Q: What is the target, and where is the site?

A: It is the UPF0235 protein CVU57_23685, or possibly one domain of it, from an unclassified deltaproteobacterium. The site spans a strand from Tyr9 to Thr14, the loop after it, and helical stretches from Lys21 to Ile33 and from Leu61 to Met72. All structures and binding outcomes here are computed, not measured.

Q: The target sequence is: MAGKDGDTYRIKITAPPVEGKANHALIDYLSGILEVPKGNVQIVSGESSRMKTLRIAGRSLKEIHERLDAAML

The binder is a nanobody, starting as: QVQLVESGGGLVQAGGSLRLSCAASGRTISAYVVGWFRQAPGKERDIVAAIKRNDGRTYYADSVKGRFTISRDNAKNTVYLQMNSLKPEDTAVYYCNAIRYDRRRFELDNSWGQGTQVTVSS

Predicted structure:
């Protein structure tokens, strides 16, 4: 379940364990989709595991849903 | 989880062409946004092109617009990158990425392939 704490939300991501450059590329991609600065998308746990948690700031939960849905249409 | 296997890389002279394939298994590729990324030695992994799941809308990095074309063949569960007018600066390992947003679970399902080397000689 996504947490809400002011303007920040947590989303889980499943992925094979990958090195940091693959994680950076993913963060860059997601920040572009969400139209937020790269620093507003951070891996906050599980960086080297199959289940990671991302912290997303700078957008409302509704906007995050809409932008992710639109990107995946 | 979707598994991705890239192929089609190799050595090519500047001005030449290659077609990369990203074959998916385990899940239907059309359920994902699929992207090609590339990583040169000592550089970050950068997006090259992407194709959306529903309408097939595409995105291209400025450095490859007009030269590269991403496409999807749902019957073969495969995404392609046609690379024309290749330049030495296109030399990199090319990775396929598939990502899907599960709204009900508020989760992202993300997978990378193992990569395929493209080397463009001058």
């Amino acid at each position: 379940m996504a947490g809400k704490d002011g303007d920040t939300y947590r989303i889980k991501i499943t992925a094979p364990p990958v090195e940091g450059k693959a994680n950076h590329a993913l963060i860059d991609y997601l920040s572009g989709i969400l139209e937020v600065p790269k620093g507003n998308v951070q891996i906050v746990s599980g960086e080297s595991s199959r289940m990671k948690t991302l912290r997303i700031a700078g957008r409302s939960l509704k906007e995050i849903h809409e932008r992710l849905d639109a990107a995946m249409l | 989880q979707v598994q991705l296997v890239e192929s089609g890389g190799g050595l090519v002279q500047a001005g030449g062409s290659l077609r990369l394939s990203c074959a998916a298994s385990g899940r239907t590729i059309s359920a994902y946004v699929v992207g090609w990324f590339r990583q040169a030695p000592g550089k970050e992994r950068d997006i090259v092109a992407a194709i959306k799941r529903n309408d097939g809308r595409t995105y291209y990095a400025d450095s490859v617009k007009g030269r590269f074309t991403i496409s999807r063949d749902n019957a073969k569960n495969t995404v392609y990158l046609q690379m024309n007018s290749l330049k030495p600066e296109d030399t990199a390992v090319y990775y396929c990425n598939a990502i899907r947003y599960d709204r009900r679970r508020f989760e992202l399902d993300n997978s990378w392939g193992q990569g395929t080397q493209v080397t463009v000689s001058s």

How are the residues numbered?

A: Sequentially along each chain, not by an antibody scheme. Mutations are always in the binder, and the residues they touch are the target's. Each candidate is compared with the parent, the best design so far.

Q: The first candidate takes asparagine 54 to serine in CDR2 and phenylalanine 106 to histidine in CDR3. Asn54 touches Leu73, while Phe106 lies against Ala2, Arg10, Ile11, Leu61, Ile64 and His65. Is this a predicted upgrade?

A: No, it's a downgrade, and no reliable pose emerges. Histidine may be too polar for that largely hydrophobic patch, but the two mutations cannot be separated.

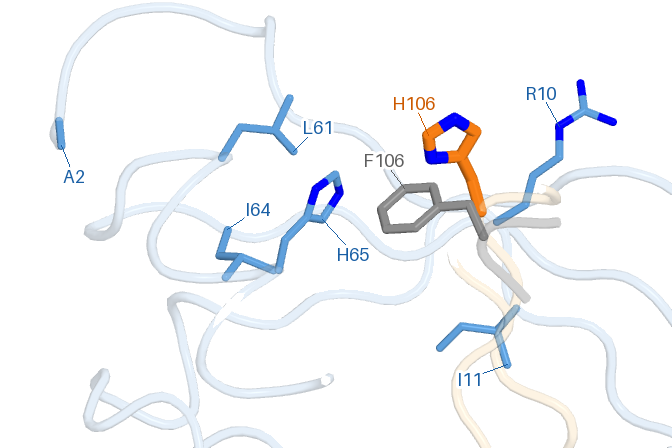
Phenylalanine 106 to histidine near Ile11, Leu61, Ile64 and His65, with the old side chain gray, the new one orange and target residues blue. In every panel, a dashed line is a polar contact in that particular model; the text counts only contacts that most of the models share.

Q: Glu107 in CDR3 rests on Lys12. With glutamate 107 to glutamine, can the candidate out-bind the parent in the model?

A: No, it ties, so the parent stays. Gln107 still rests on Lys12, suggesting that the negative charge adds little.

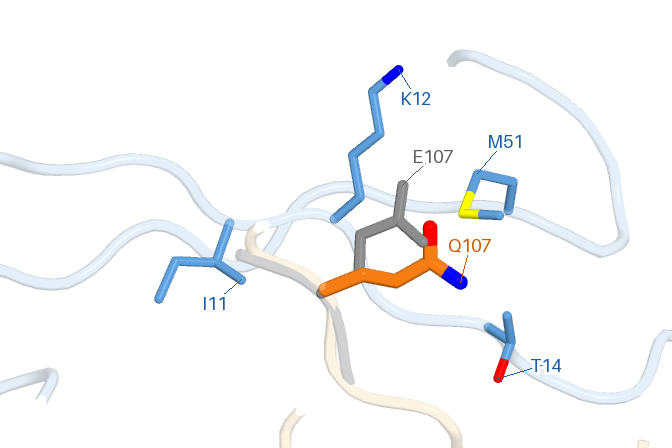
Glutamate 107 to glutamine, with target Ile11, Lys12, Thr14 and Met51.

Q: Asn110 in CDR3 touches Ile13 and Leu26 and pairs its backbone with Thr14. Is it correct that asparagine 110 to threonine outperforms the parent in predicted binding?

A: Correct, and it becomes the parent. Thr110 keeps the backbone hydrogen bond and Ile13, and trades Leu26 for Ala15. Branched at its beta carbon, threonine favors an extended backbone, which probably suits pairing with the target's strand.

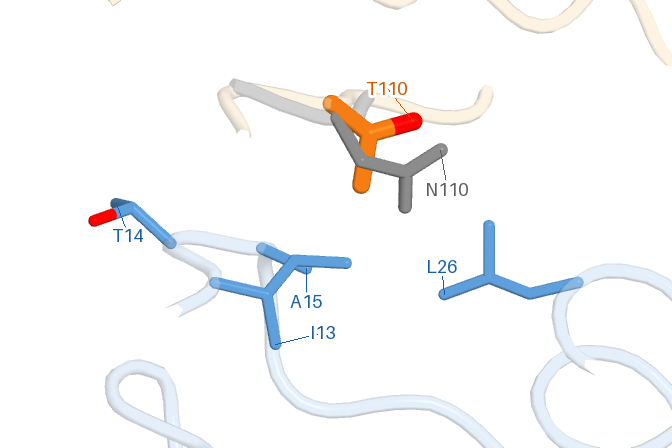
Asparagine 110 to threonine, with target Ile13, Thr14, Ala15 and Leu26.

Q: Next door, Ser111 grazes Pro16. Does serine 111 to threonine strengthen or weaken the modelled complex?

A: Neither, and it is not kept. Thr111 sits more fully against Pro16, but that contact seems to matter little.

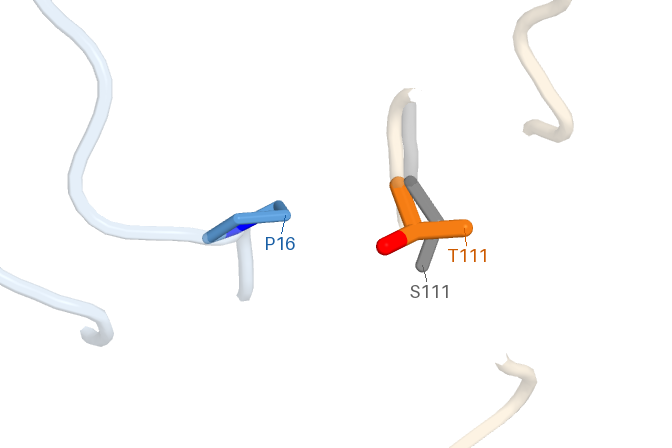
Serine 111 to threonine, with target Pro16.

Q: Tyr101 in CDR3 lies against Ile11, His65, Leu68, Asp69 and Met72, and hydrogen-bonds to His65. How does tyrosine 101 to proline compare with the parent in predicted affinity?

A: It falls far short, with no dependable pose. Proline removes the aromatic ring and its hydroxyl, and may also distort the loop.

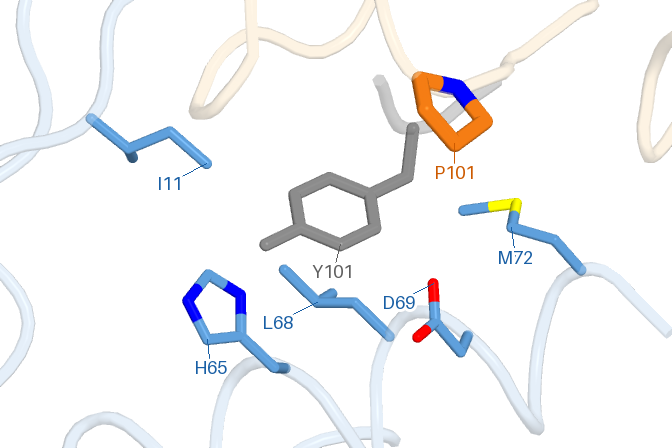
Tyrosine 101 to proline, laid onto the parent's pose, with target Ile11, His65, Leu68, Asp69 and Met72.

Q: Ser111 still only brushes Pro16. With serine 111 to leucine, is binding expected to be more or less avid?

A: About equally avid, so serine stays. Leu111 hardly reaches Pro16 either, which fits a position at the rim of the interface.

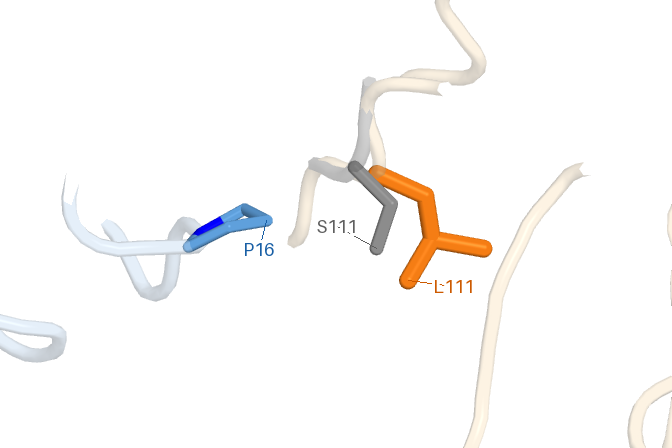
Serine 111 to leucine, with target Pro16.

Q: Is tyrosine 101 to tryptophan, replacing the ring that hydrogen-bonds to His65, a predicted upgrade?

A: No, it's a downgrade. Trp101 keeps Ile11, Leu68, Asp69 and Met72, but leaves His65 and hydrogen-bonds to Asp69 instead. The binder's Arg103 also loses His65, and its Phe106 loses Tyr9 and Ile64, so the larger ring may unsettle its neighbors.

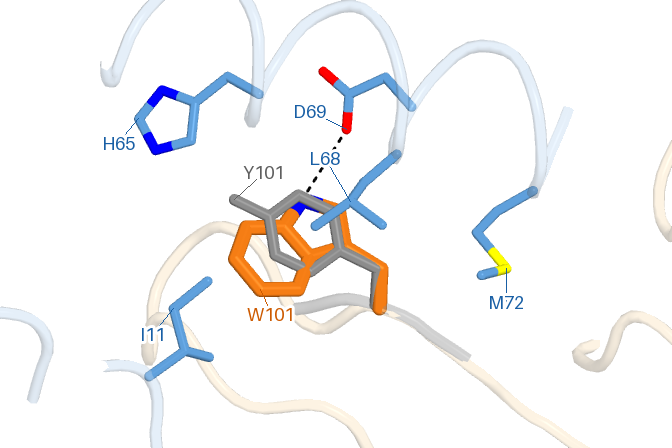
Tyrosine 101 to tryptophan, with target Ile11, His65, Leu68, Asp69 and Met72.

Q: Val33 in CDR1 touches Met72. Can valine 33 to methionine out-bind the parent in the model?

A: Yes, it can, and it is carried forward. Met33 reaches Tyr29 as well as Met72, and the binder's Phe37 also gains Tyr29. A longer, flexible, nonpolar chain probably fills the space between the helices better.

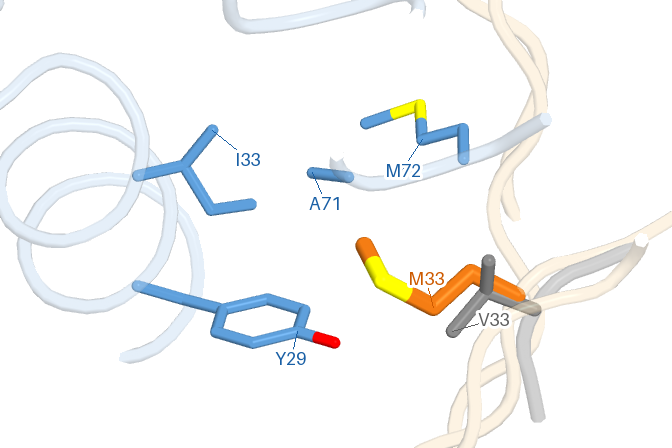
Valine 33 to methionine, with target Tyr29, Ile33, Ala71 and Met72.

Q: Now come lysine 52 to glycine in CDR2 and isoleucine 99 to leucine in CDR3. Lys52 touches Ala71 and hydrogen-bonds to the Ala70 backbone, while Ile99 touches Met72. Is it correct that this candidate is predicted to outperform the parent?

A: Correct, and both mutations enter the parent. Gly52 only skims Ala71, Met72 and Leu73, while Leu99 adds Tyr29 to Met72. Leucine may fit better, or losing lysine may ease crowding, but neither mutation is tested alone.

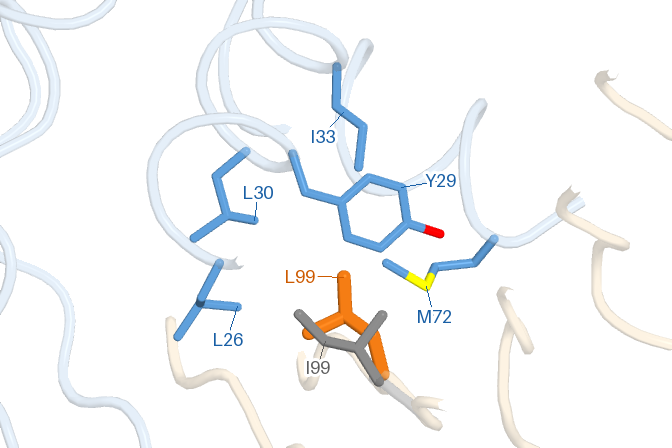
Isoleucine 99 to leucine, with target Leu26, Tyr29, Leu30, Ile33 and Met72.

Q: Phe106 now contacts Tyr9, Arg10, Ile11, Leu61, Ile64 and His65, and Ser111 grazes Pro16. Do phenylalanine 106 to glutamate and serine 111 to phenylalanine together strengthen or weaken the modelled complex?

A: They weaken it and are dropped. Phe111 settles on Pro16, but Glu106 retains only His65. A charge on a hydrophobic patch is the likelier cause, though the pairing leaves that open.

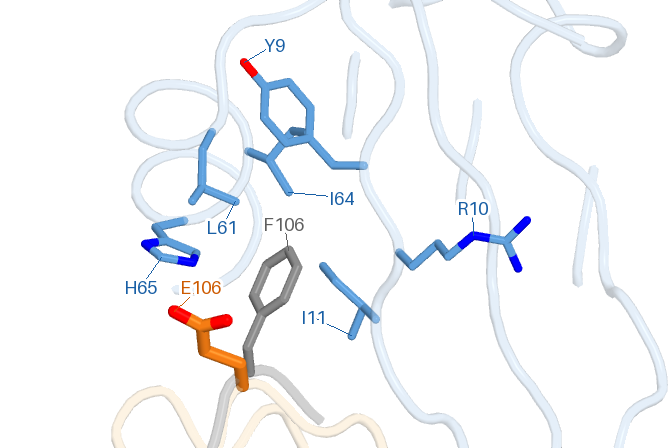
Phenylalanine 106 to glutamate, with target Tyr9, Arg10, Ile11, Leu61, Ile64 and His65.

Q: On that same patch, how does phenylalanine 106 to leucine compare with the parent in predicted affinity?

A: It falls short. Leu106 reaches only Ile11 and Leu61, and the binder's Tyr101 loses Ile11. Being hydrophobic is apparently not enough without the ring's breadth.

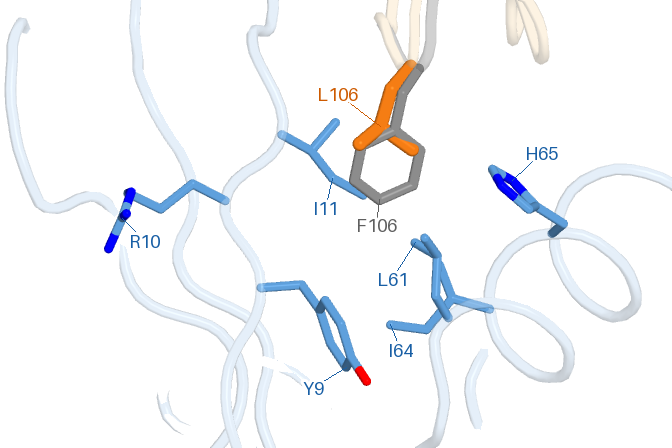
Phenylalanine 106 to leucine, with target Tyr9, Arg10, Ile11, Leu61, Ile64 and His65.

Q: Tyr101 lies along the His65 helix. Leu108, also in CDR3, sits against Ile11, Ile13 and Leu30, and pairs its backbone with Lys12 and Thr14. With tyrosine 101 to glutamine and leucine 108 to phenylalanine, is binding expected to be more or less avid?

A: Far less avid, and no pose can be trusted. Glutamine gives up the ring and phenylalanine may overfill its slot; either or both could be responsible.

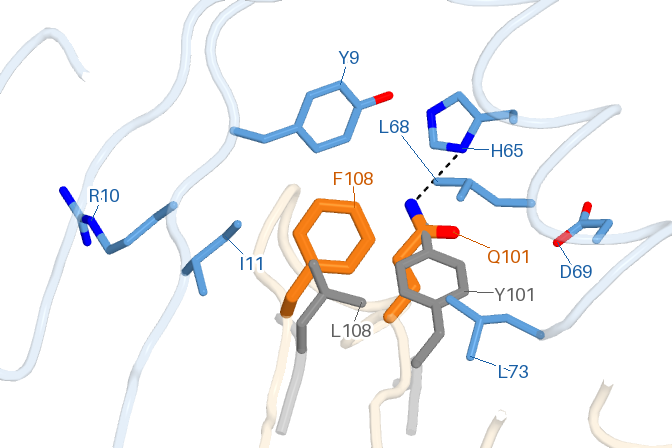
Tyrosine 101 to glutamine and leucine 108 to phenylalanine, with target residues including Ile11, His65, Leu68 and Asp69.

Q: Is phenylalanine 106 to serine, replacing the ring between the strand and the Leu61 helix, a predicted upgrade?

A: No, it's a downgrade. Ser106 makes only glancing contact with Ile11 and His65, while the binder's Tyr101 loses Ile11 and its Arg103 loses His65. The small side chain presumably leaves the patch uncovered.

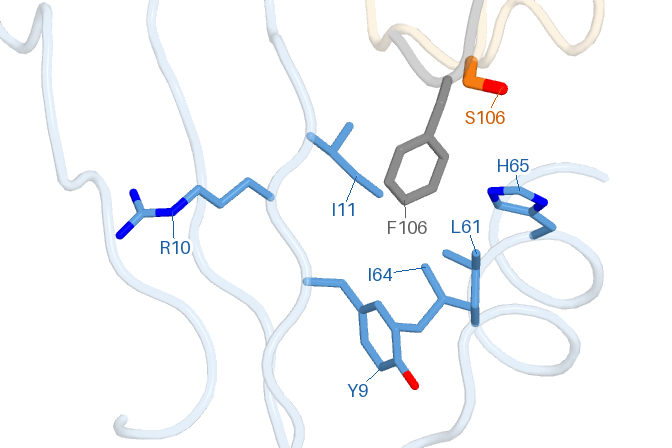
Phenylalanine 106 to serine, with target Tyr9, Arg10, Ile11, Leu61, Ile64 and His65.

Q: Met33 touches Tyr29, Ala71 and Met72. Can methionine 33 to glutamine out-bind the parent in the model?

A: No, it falls far short. Gln33 keeps Met72 and hydrogen-bonds to Tyr29, but loses Ala71. The binder's framework Glu44 also loses a salt bridge with Lys21 and ends up near the like-charged Asp28. The side chains are similar in length, so polarity is the likely problem.

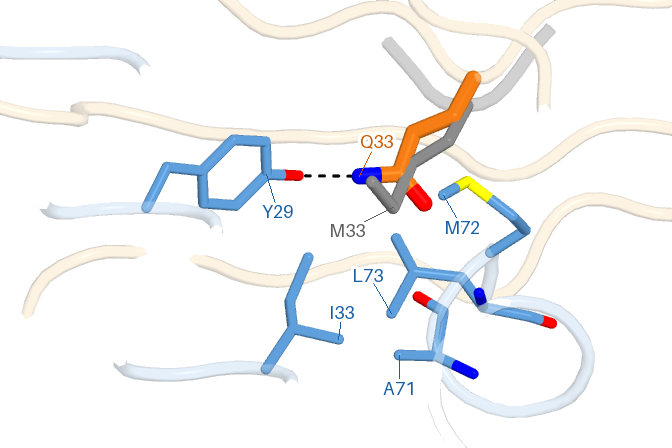
Methionine 33 to glutamine, with target Tyr29, Ile33, Ala71, Met72 and Leu73.

Q: Leu108 nestles among Ile11, Ile13 and Leu30. Is it correct that leucine 108 to threonine outperforms the parent in predicted binding?

A: Incorrect; it underperforms by a wide margin, with no convincing pose. Threonine is probably too short and polar for this hydrophobic slot, however well it suits a strand.

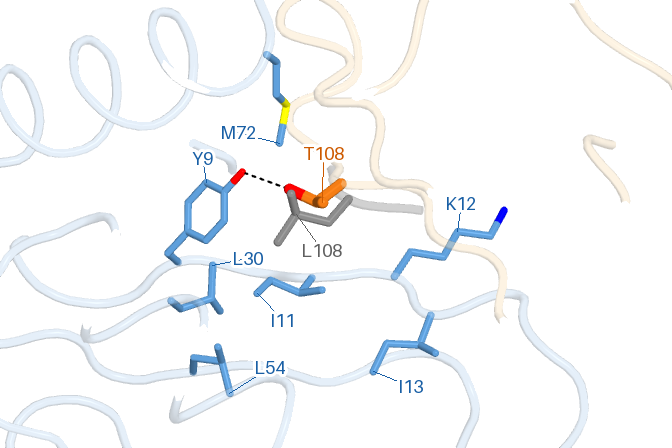
Leucine 108 to threonine, with target residues including Ile11, Lys12, Ile13 and Leu30.

Q: Arg57 in CDR2 just brushes Leu73. Does arginine 57 to tyrosine strengthen or weaken the modelled complex?

A: It weakens it. Tyr57 only grazes Ala71 and Leu73, and these contacts do not explain the loss.

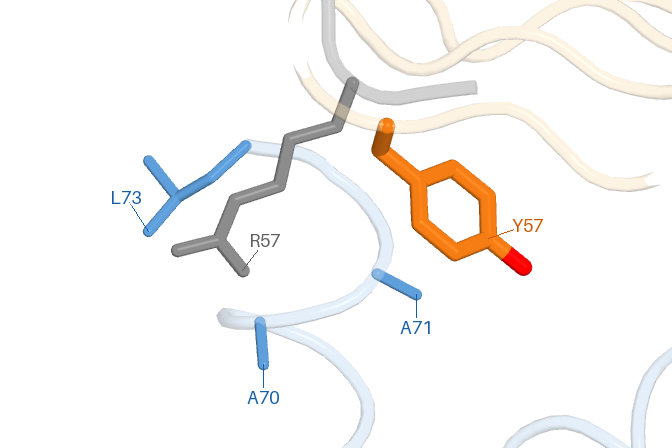
Arginine 57 to tyrosine, with target Ala70, Ala71 and Leu73.

Q: Met33 touches Tyr29, Ala71 and Met72, while Thr110 touches Ile13, Ala15 and Leu26 and pairs with Thr14. How does methionine 33 to phenylalanine with threonine 110 to valine compare with the parent in predicted affinity?

A: It falls short. Val110 keeps threonine's contacts, while Phe33 loses Ala71. The rigid ring may fit less well, but the lost threonine hydroxyl could also matter.

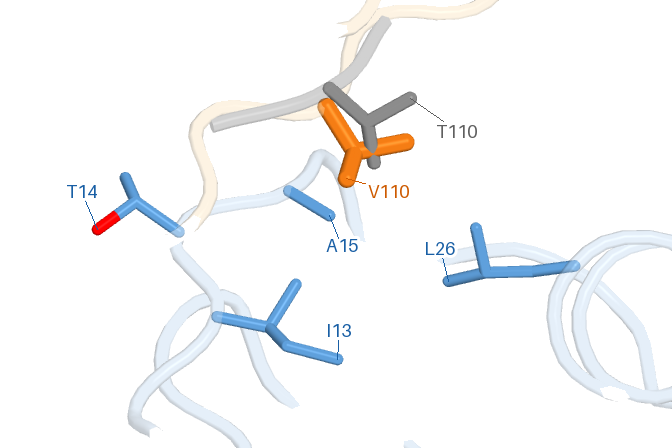
Threonine 110 to valine, with target Ile13, Thr14, Ala15 and Leu26.

Q: Asp55 in CDR2 has no stable target contact, and Phe106 covers the patch around Ile11 and Leu61. With aspartate 55 to arginine and phenylalanine 106 to tyrosine, is binding expected to be more or less avid?

A: Less avid. Arg55 finds no steady partner either, and Tyr106 keeps only His65. The hydroxyl may push the ring off the patch, though the charge reversal at 55 cannot be ruled out.

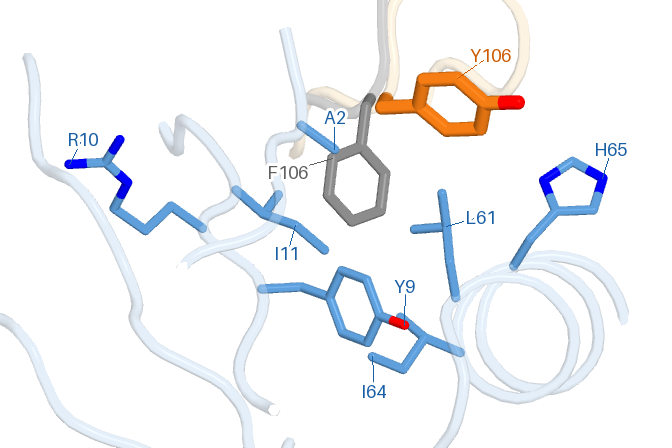
Phenylalanine 106 to tyrosine, with target residues including Tyr9, Ile11, Leu61, Ile64 and His65.

Q: Is leucine 108 to aspartate, replacing the side chain against Ile11, Ile13 and Leu30, a predicted upgrade?

A: No, it's a large downgrade, without a reliable pose. Burying a charge among those hydrophobic residues is probably costly.

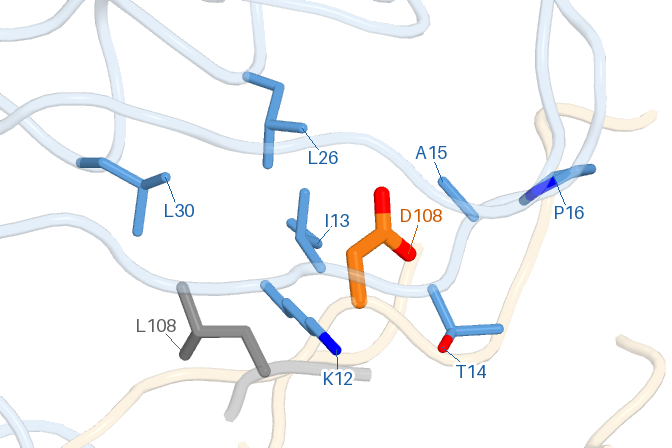
Leucine 108 to aspartate, laid onto the parent's pose, with target residues including Lys12, Ile13, Thr14 and Leu30.

Q: Which design is best overall?

A: The one combining valine 33 to methionine, lysine 52 to glycine, isoleucine 99 to leucine and asparagine 110 to threonine. It is predicted to bind far better than the start, with a confidently modelled interface.

Its sequence is: QVQLVESGGGLVQAGGSLRLSCAASGRTISAYMVGWFRQAPGKERDIVAAIGRNDGRTYYADSVKGRFTISRDNAKNTVYLQMNSLKPEDTAVYYCNALRYDRRRFELDTSWGQGTQVTVSS

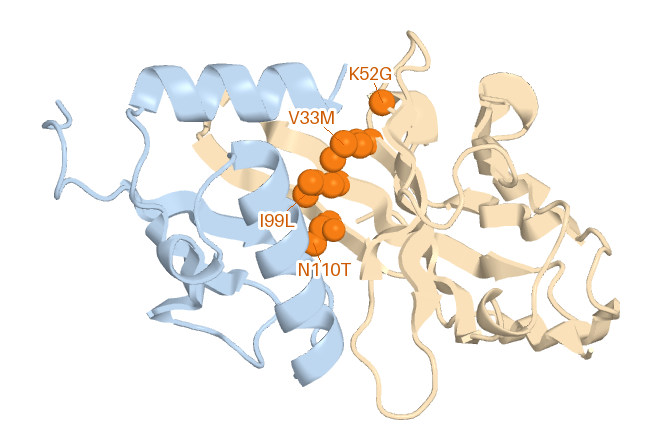
The final complex, with the target pale blue, the binder pale orange and side chains that differ from the start as orange spheres.

Q: What does this target want from a binder?

A: The predictions favor a CDR3 that pairs its backbone with the target's Lys12 and Thr14 and covers the adjacent hydrophobic surface. That means leucine at binder position 108, threonine at 110, phenylalanine at 106 and tyrosine at 101, hydrogen-bonded to the target's His65. They also favor flexible, nonpolar packing on the target's Tyr29 and Met72, from methionine at 33 and from leucine at 99, the latter supported only together with glycine at 52.

Around this core, the binder's Arg103 and Glu44 form modelled salt bridges with the target's Asp69 and Lys21, and its framework Phe37, Arg45 and Trp112 rest on the Ala25 helix, though none of these is tested by mutation. Binder positions 107 and 111 appear tolerant but show no gain. The predictions argue against polar side chains at 33, polar or charged ones at 108, smaller ones at 106, proline or tryptophan at 101, and tyrosine at 57.